# Shaping a nanobody against an AcrR family regulator

The target is an AcrR family transcriptional regulator from Amycolatopsis.

Target sequence: MPPETRKRAPAMAPDDRRRMIVRTVLPLVVEHGREVTTAQIARAAGIGEGTIFRVFRDKDELFDACVEAALDPAEALEMIGEIPGELALEKRLLEAVEALTAHLQRMGAAMAAVWKGRPRPEEARNRKSVTGDSRRESYDAMHSAVRELFVPDAARLRLPVDKAAALFLTMLFAQSRPMPGSPGAAEMIDVFLHGAVRE

Starting nanobody, numbered sequentially along the chain: QWQLVESGGGLVQAGGSLRLSCTASGFLSDDYILGWYRQTAGNEREWVAFIFLDIVIGYADSVKGRFTISRDNAKNTVYLQMNSLKPEDTAVYYCAALRFGSGRRSWGQGTPVTVSS

Folding the sequences together gives this model.
């Protein structure tokens, strides 16, 4: 094993370090909300508090970046895009459900943290919008990614690919609500496919 | 300028149900988190439930399984269905709206709920 001089976090590009910190801190924000301490953040990321504040102006900016990351579907969409097309449709949809469900859970936790948090200064209000002008673009991106999962089976579907994907997303979003007795992902997909696929 | 107007509060026996409504005049976009807080005498307001994007919903542990939040965008109205009410649920219930990024909540005037033993 080669020796390594470790003062933690060797010189990364600033954007890479920012993303690493956000990815590491997001679970702490989910668990503790704004009460997470900078010491806990530093310990989890394996870097000094001073290094965190070279990347982020303050803890509020880091919290906002975590909320933005939680709202951004990009990681889930990347995972969906990597699902092998040669898998059976049921298996492709199961993997997509796992990625999207994890994303919806992170969104829920982030919104709970925002909802419970104290108001921020008015000045901060005008600097960022995490749901901004891109909300329709996020839905379109999710629809496009899910749509591609249906394409290999298009000739066997009872619906056009675009409508099958839209219906599937509608069912998934409805299932993300906390309701007792809701079916699991496998049950949902089984019922969906028995309606959506020609016999 | 818009306002939040609550209704549906009142007196109910333990085990009963109430449905609270909150209508926003001139309200709109789906980038608001909407929800409910409640306040007992001598205490700070505590959160009860929220809804965002009609699909992201959260509940305080004390009400989970008993309360349900929903939204009717056509009516600009948020509902809180409160079932299996307990005396501990006695409070003034406030509708609130929070635009993400603003940090400033808009509040209704509150609707009192009393749950008797």
């Amino acid at each position: 094993m080669p020796p390594e001089t470790r003062k933690r976090a060797p010189a990364m590009a600033p954007d890479d370090r920012r993303r690493m910190i956000v990815r590491t801190v997001l679970p702490l924000v989910v668990e503790h909300g704004r009460e997470v301490t900078t010491a806990q953040i530093a310990r989890a990321a394996g870097i000094g508090e001073g290094t965190i504040f070279r990347v982020f102006r303050d803890k509020d900016e880091l919290f906002d970046a975590c909320v933005e990351a939680a709202l951004d579907p990009a990681e889930a969409l990347e995972m969906i895009g990597e699902i092998p097309g040669e898998l059976a449709l049921e298996k492709r949809l199961l993997e997509a459900v796992e990625a999207l469900t994890a994303h919806l859970q992170r969104m829920g936790a982030a919104m709970a943290a925002v909802w419970k948090g104290r108001p921020r200064p008015e000045e901060a209000r005008n600097r960022k919008s995490v749901t901004g002008d891109s909300r329709r673009e996020s839905y379109d991106a999710m629809h496009s990614a899910v749509r591609e999962l249906f394409v290999p089976d298009a000739a066997r579907l009872r619906l056009p690919v675009d409508k099958a994907a839209a219906l599937f997303l509608t069912m998934l979003f409805a299932q993300s609500r906390p309701m007792p007795g809701s079916p699991g992902a496998a049950e949902m997909i089984d019922v969906f496919l028995h309606g959506a696929v020609r016999e | 300028q818009w306002q939040l107007v609550e209704s549906g509060g009142g007196l109910v026996q333990a085990g009963g149900s109430l449905r609270l409504s909150c209508t926003a005049s001139g309200f709109l976009s789906d980038d608001y988190i909407l929800g409910w807080y409640r306040q007992t005498a001598g205490n700070e307001r505590e959160w009860v439930a929220f809804i965002f994007l009609d699909i992201v919903i959260g509940y305080a542990d004390s009400v989970k399984g008993r309360f349900t939040i929903s939204r009717d965008n056509a009516k600009n109205t948020v509902y809180l269905q409160m079932n299996s009410l307990k005396p501990e649920d006695t409070a003034v219930y406030y509708c609130a709206a929070l635009r993400f990024g603003s940090g400033r909540r808009s509040w209704g005037q509150g609707t009192p709920v009393t749950v008797s033993s």

Every structure and binding outcome here comes from prediction, and none has been measured.

## The surface around target M111 and W115

What's the binding verdict on the nanobody swaps G35I/F50L?

Prediction: Unfavorable, with far weaker binding than the start, which remains the reference. Binder F50 rests against target M111, A112 and W115, while G35 just brushes that tryptophan. The candidate has no reliable pose, so crowding at 35 and loss of the aromatic ring at 50 are only possible explanations.

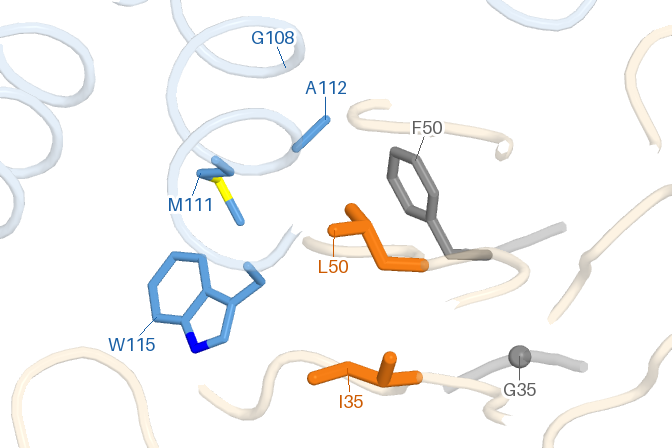
G35I/F50L, with old side chains gray, new ones orange, and target G108, M111, A112 and W115 blue. Here and below, any dashes link polar atoms that lie close in one sampled model; the discussion ignores those that don't recur across predictions.

Does V56Y/F100Y leave binding unchanged?

Prediction: No, binding goes down. In CDR2, position 56 trades target M107 and M111 for L104 and G108. In CDR3, position 100 trades target V67, M111 and V130 for L71. The pose shifts, suggesting that one or both of the larger, more polar side chains fit the original arrangement poorly.

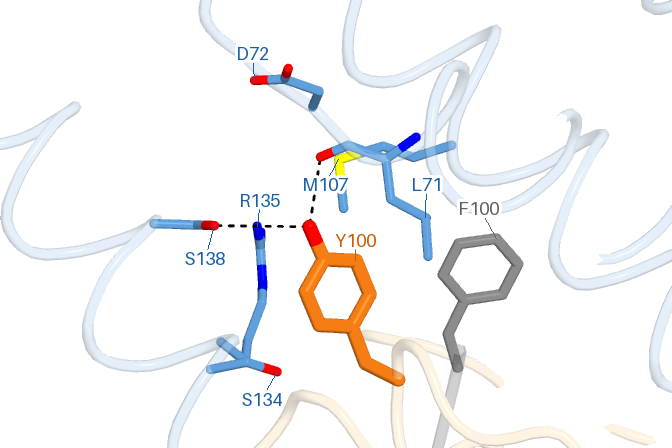
F100Y near target L71, M107 and R135, with the old binder laid onto the new pose.

Would one expect D30W/G35L to bind less well than the reference?

Prediction: Yes, far less well. Binder D30, in CDR1, forms a salt bridge with target R135 that tryptophan cannot make. Leucine at 35 may also crowd target W115, but no dependable pose emerges to test either idea.

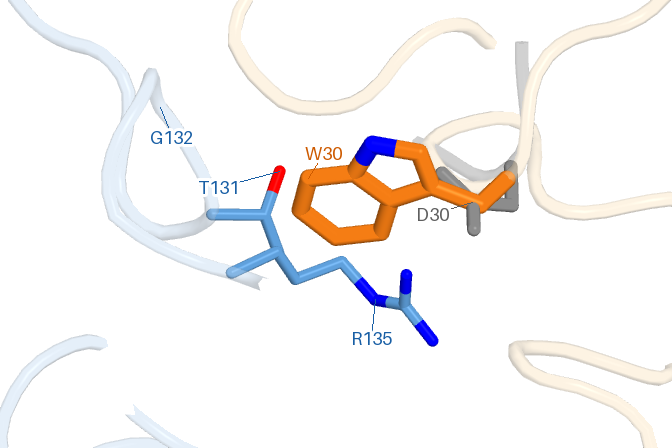
D30W laid onto the earlier pose, beside target T131, G132 and R135.

If A96F/R105W were made, would it lose grip on the target?

Prediction: Yes, its grip would loosen greatly. In CDR3, small A96 sits against target W115, and R105 hydrogen-bonds to the target backbone at V114, W115 and G117. The candidate cannot be placed with confidence. Two bulky rings plausibly overfill this region while removing arginine's hydrogen bonds.

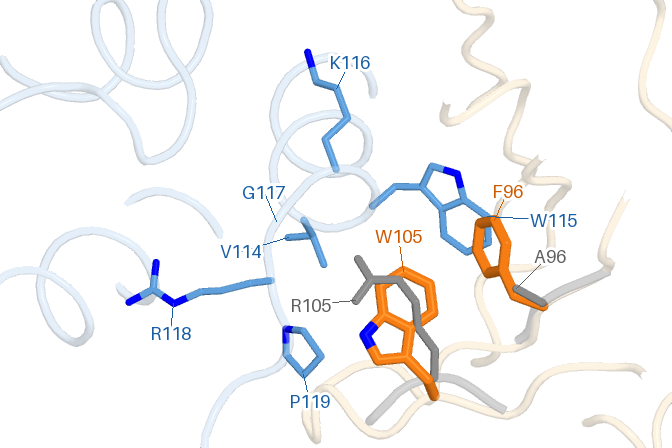
A96F/R105W laid onto the earlier pose, along target V114 to P119.

Does F50T/R105E make the nanobody bind better?

Prediction: No, it binds far worse. Again there is no trustworthy pose. Threonine offers less hydrophobic surface to target M111, A112 and W115, and glutamate cannot replace arginine as a donor to backbone carbonyls. Either could account for the drop.

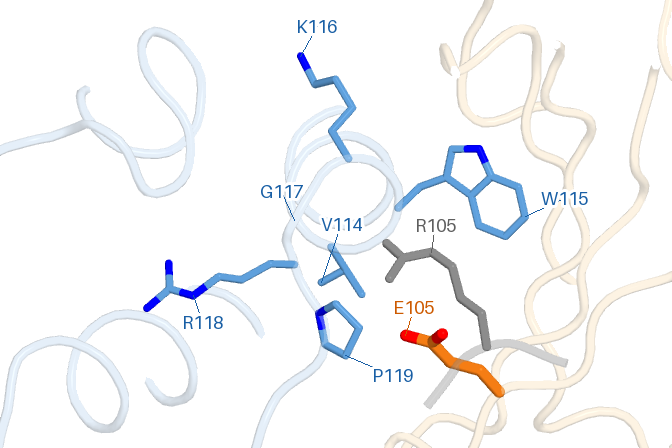
R105E laid onto the earlier pose, near target V114, W115 and G117.

## The CDR2 and CDR3 loops

What's the verdict on I55L/I57T?

Prediction: Favorable, with stronger binding, and this candidate becomes the reference. Binder I55 only grazes the target, whereas L55 nestles against target L104 and F173. T57 keeps the contact with target R177, and binder F52 gains one with target M107. Leucine branches farther from the backbone and may suit this hydrophobic patch better, though neither swap is tested alone.

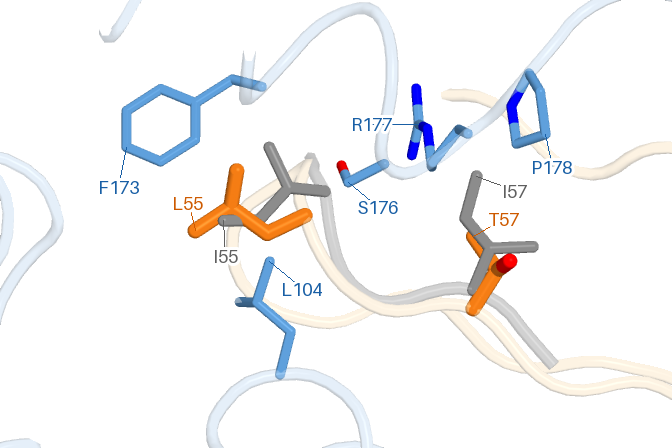
I55L/I57T beside target L104, F173, S176 and R177.

Is binding unchanged by D54N/G103R?

Prediction: No, it goes down. In the reference, D54 makes a salt bridge with target R135 and a backbone hydrogen bond to R177; neutral N54 keeps neither. R103 settles against target P121 and E122, but neighbouring binder R104 loses its salt bridge to E122. The lost polar interactions may outweigh the added packing.

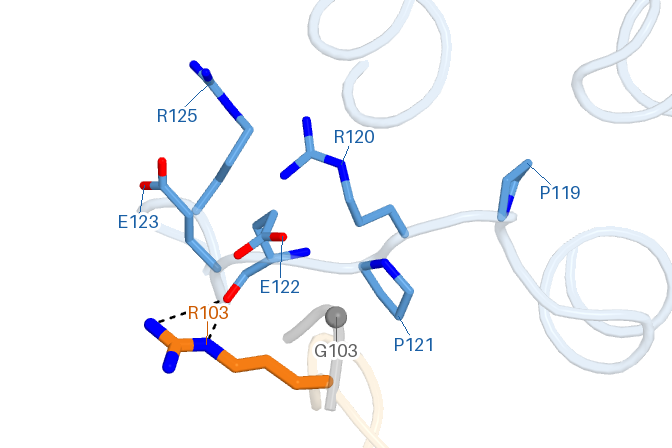
G103R near target R120, P121, E122 and R125.

Would one anticipate weaker binding from R99H/F100I?

Prediction: No, one would anticipate better binding, and both swaps are carried forward. Position 99 has no consistent target contact before or after. F100 lies against target V67, E68 and L71 in the reference, while I100 meets target M111 and V130. Binder G101 gains a backbone hydrogen bond to target R127, and binder A49 loses one to target W115. A compact aliphatic side chain may seat CDR3 better, although H99 could contribute indirectly.

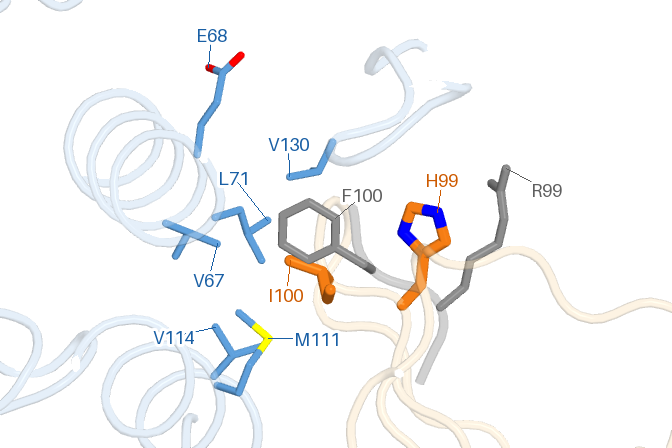
R99H/F100I with target V67, L71, M111 and V130.

Would L28I/L98V loosen the nanobody's grip?

Prediction: No, its grip stays about the same, and the reference is kept. Neither side chain at 28 steadily engages the target. V98 retains target W115 but gives up V114, while hydrogen bonds appear from the binder backbone at D54 and S102 to target R177 and R120, respectively. These changes may offset each other.

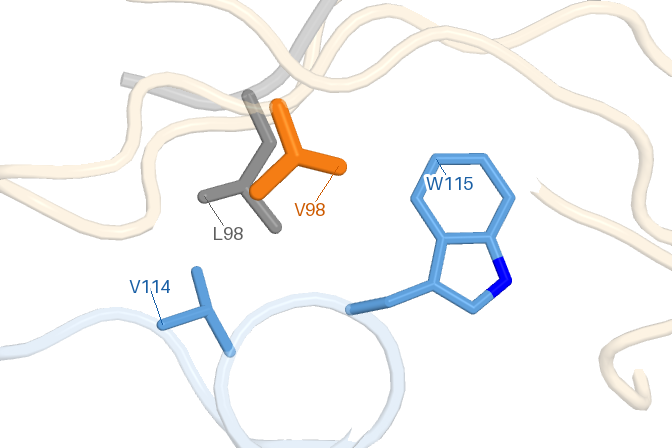
L98V beside target V114 and W115.

Does L55D/T57I improve binding?

Prediction: No, it binds worse. L55 leans on target F173 and makes a backbone hydrogen bond to S176, whereas D55 hardly reaches the surface. Position 57 touches target R177 either way. Binder V56 loses target G108, though binder F52 and D54 gain contacts. A charge beside a hydrophobic patch seems the likeliest cost, but the return to I57 may also matter.

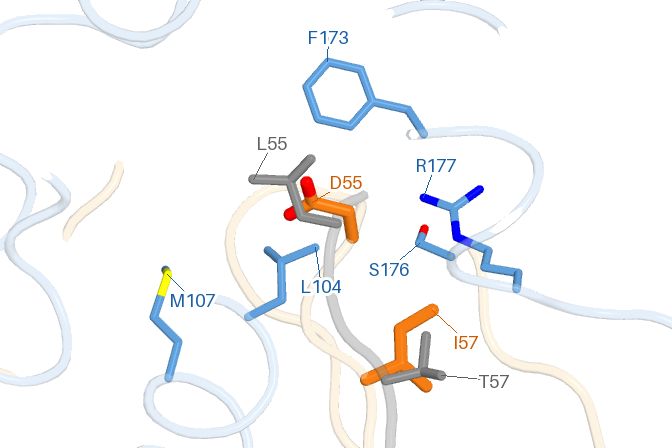
L55D/T57I near target L104, F173, S176 and R177.

## The hydrophobic centre and its rim

What's the binding verdict on F50S/G103R?

Prediction: Unfavorable, with far weaker binding. No credible pose is found. Serine removes the ring that covers target M111, A112 and W115, and arginine replaces a glycine that only skims target R120. G103R accompanies a smaller loss when paired with D54N, which casts suspicion on F50S without isolating it.

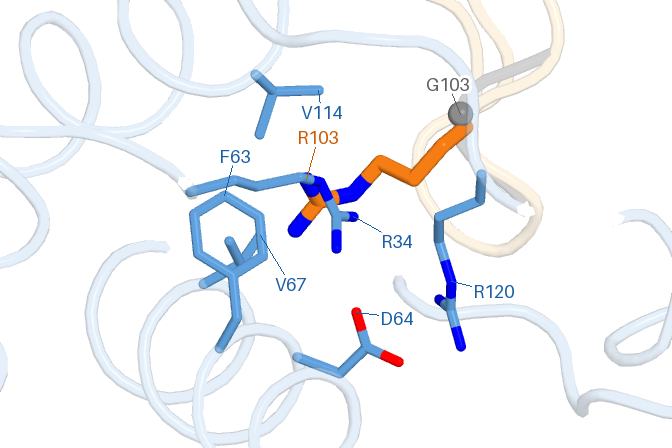
G103R laid onto the earlier pose, with target R34, F63, D64 and R120.

Does D31W/F50I leave binding as it is?

Prediction: No, binding falls sharply. In CDR1, D31 hydrogen-bonds to target S129 and T131; W31 instead lies against target M107, R135 and F173 in a shifted pose. I50 keeps target A112 and W115 but loses M111. New contacts form elsewhere, yet binder I33 loses target V114 and binder F52 loses target L71. The gains apparently cannot repay a disturbed hydrophobic centre.

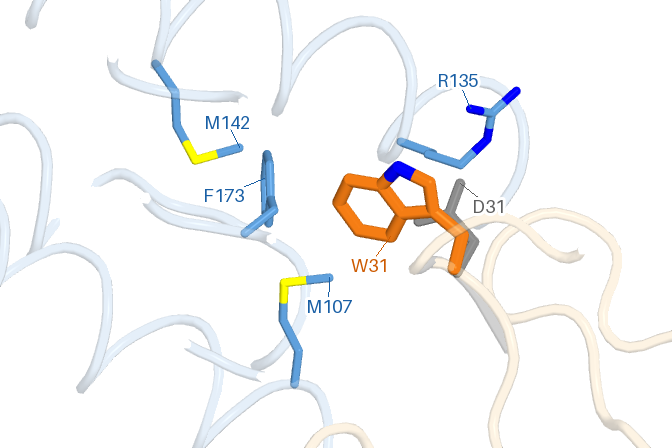
D31W near target M107, R135 and F173, with the old binder laid onto the new pose.

Would one expect L98A/G101Y to bind less well than the reference?

Prediction: No, better binding is expected, and this candidate becomes the reference. G101 offers only a backbone hydrogen bond to target R127. Y101 spreads across target D64, V67 and R127, hydrogen-bonds to E68, and bonds through its backbone to R34. A98 keeps target W115 but lets go of V114, and binder D54, L55 and S102 gain contacts. Since shortening 98 to valine accompanies little change, tyrosine's ring and hydroxyl are the more plausible source of the gain, though that remains an inference.

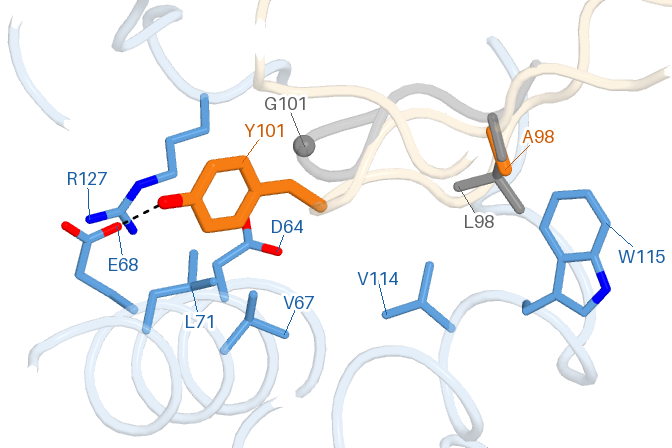
L98A/G101Y with target D64, V67, E68, W115 and R127.

If I33L/F52K were made, would it lose grip?

Prediction: Yes, its grip would loosen greatly. L33 touches the same target residues as I33: M111, V114 and W115. K52 keeps target L71 and M111 but loses M107, and binder L55 and V56 both part from target L104. Placing a charge among hydrophobic side chains is probably costly, although the altered shape at 33 may contribute.

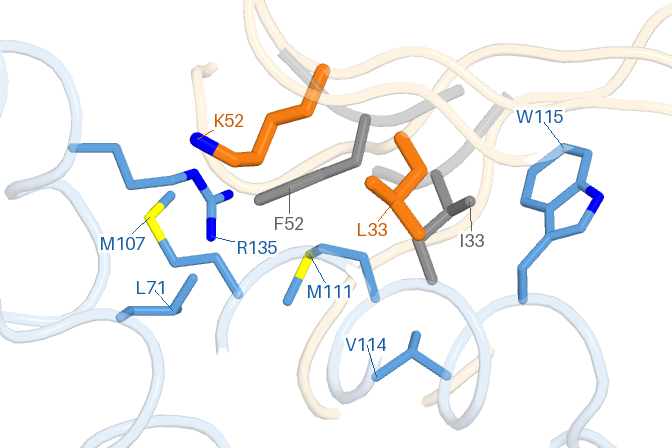
I33L/F52K among target L71, M107, M111, V114 and W115.

Does D54Y/Y101I make the nanobody bind better?

Prediction: No, it binds worse. Y54 preserves the backbone hydrogen bond to target R177 but lacks the salt bridge D54 makes there. I101 retains target R34, D64 and V67 while losing E68 and R127. Binder I100 gains target L71, and binder V56 loses target L104. Each swap removes a polar interaction, so either may explain the decline.

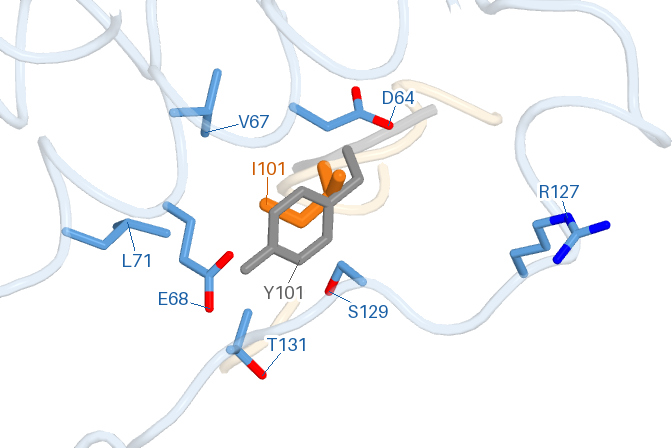
Y101I near target D64, V67, E68 and R127.

## The whole interface

The best design carries I55L/I57T/L98A/R99H/F100I/G101Y. It has a confidently modelled interface and is predicted to bind far better than the start.

Final sequence: QWQLVESGGGLVQAGGSLRLSCTASGFLSDDYILGWYRQTAGNEREWVAFIFLDLVTGYADSVKGRFTISRDNAKNTVYLQMNSLKPEDTAVYYCAAAHIYSGRRSWGQGTPVTVSS

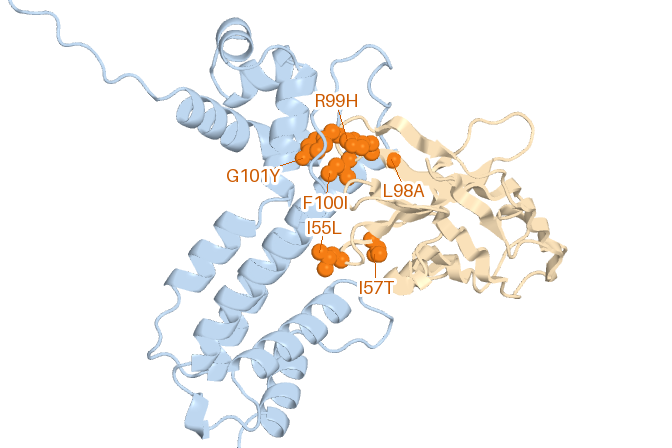
The final complex, with the target pale blue, the binder pale orange and side chains that differ from the start as orange spheres.

The predictions favor a hydrophobic centre, with binder I33, Y37, W47, F50 and F52 covering the target surface around M111 and W115. Beside that tryptophan, they favor small side chains at binder 35 and 96 and tolerate one at 98, while binder R105 holds the nearby target backbone.

Around this centre, they favor leucine at 55 against target L104 and F173, accompanied by T57; compact, aliphatic I100 against target M111; and tyrosine at 101, which can both pack and hydrogen-bond near target V67 and E68. The binder's aspartates at 30, 31 and 54 stay, facing target R135, S129 and R177, respectively.

They disfavor removing the ring at 50, adding bulk at 35 or 96, putting charge at 52 or 55, and replacing those aspartates or R105. Because every candidate pairs two swaps, these preferences are inferred from combinations.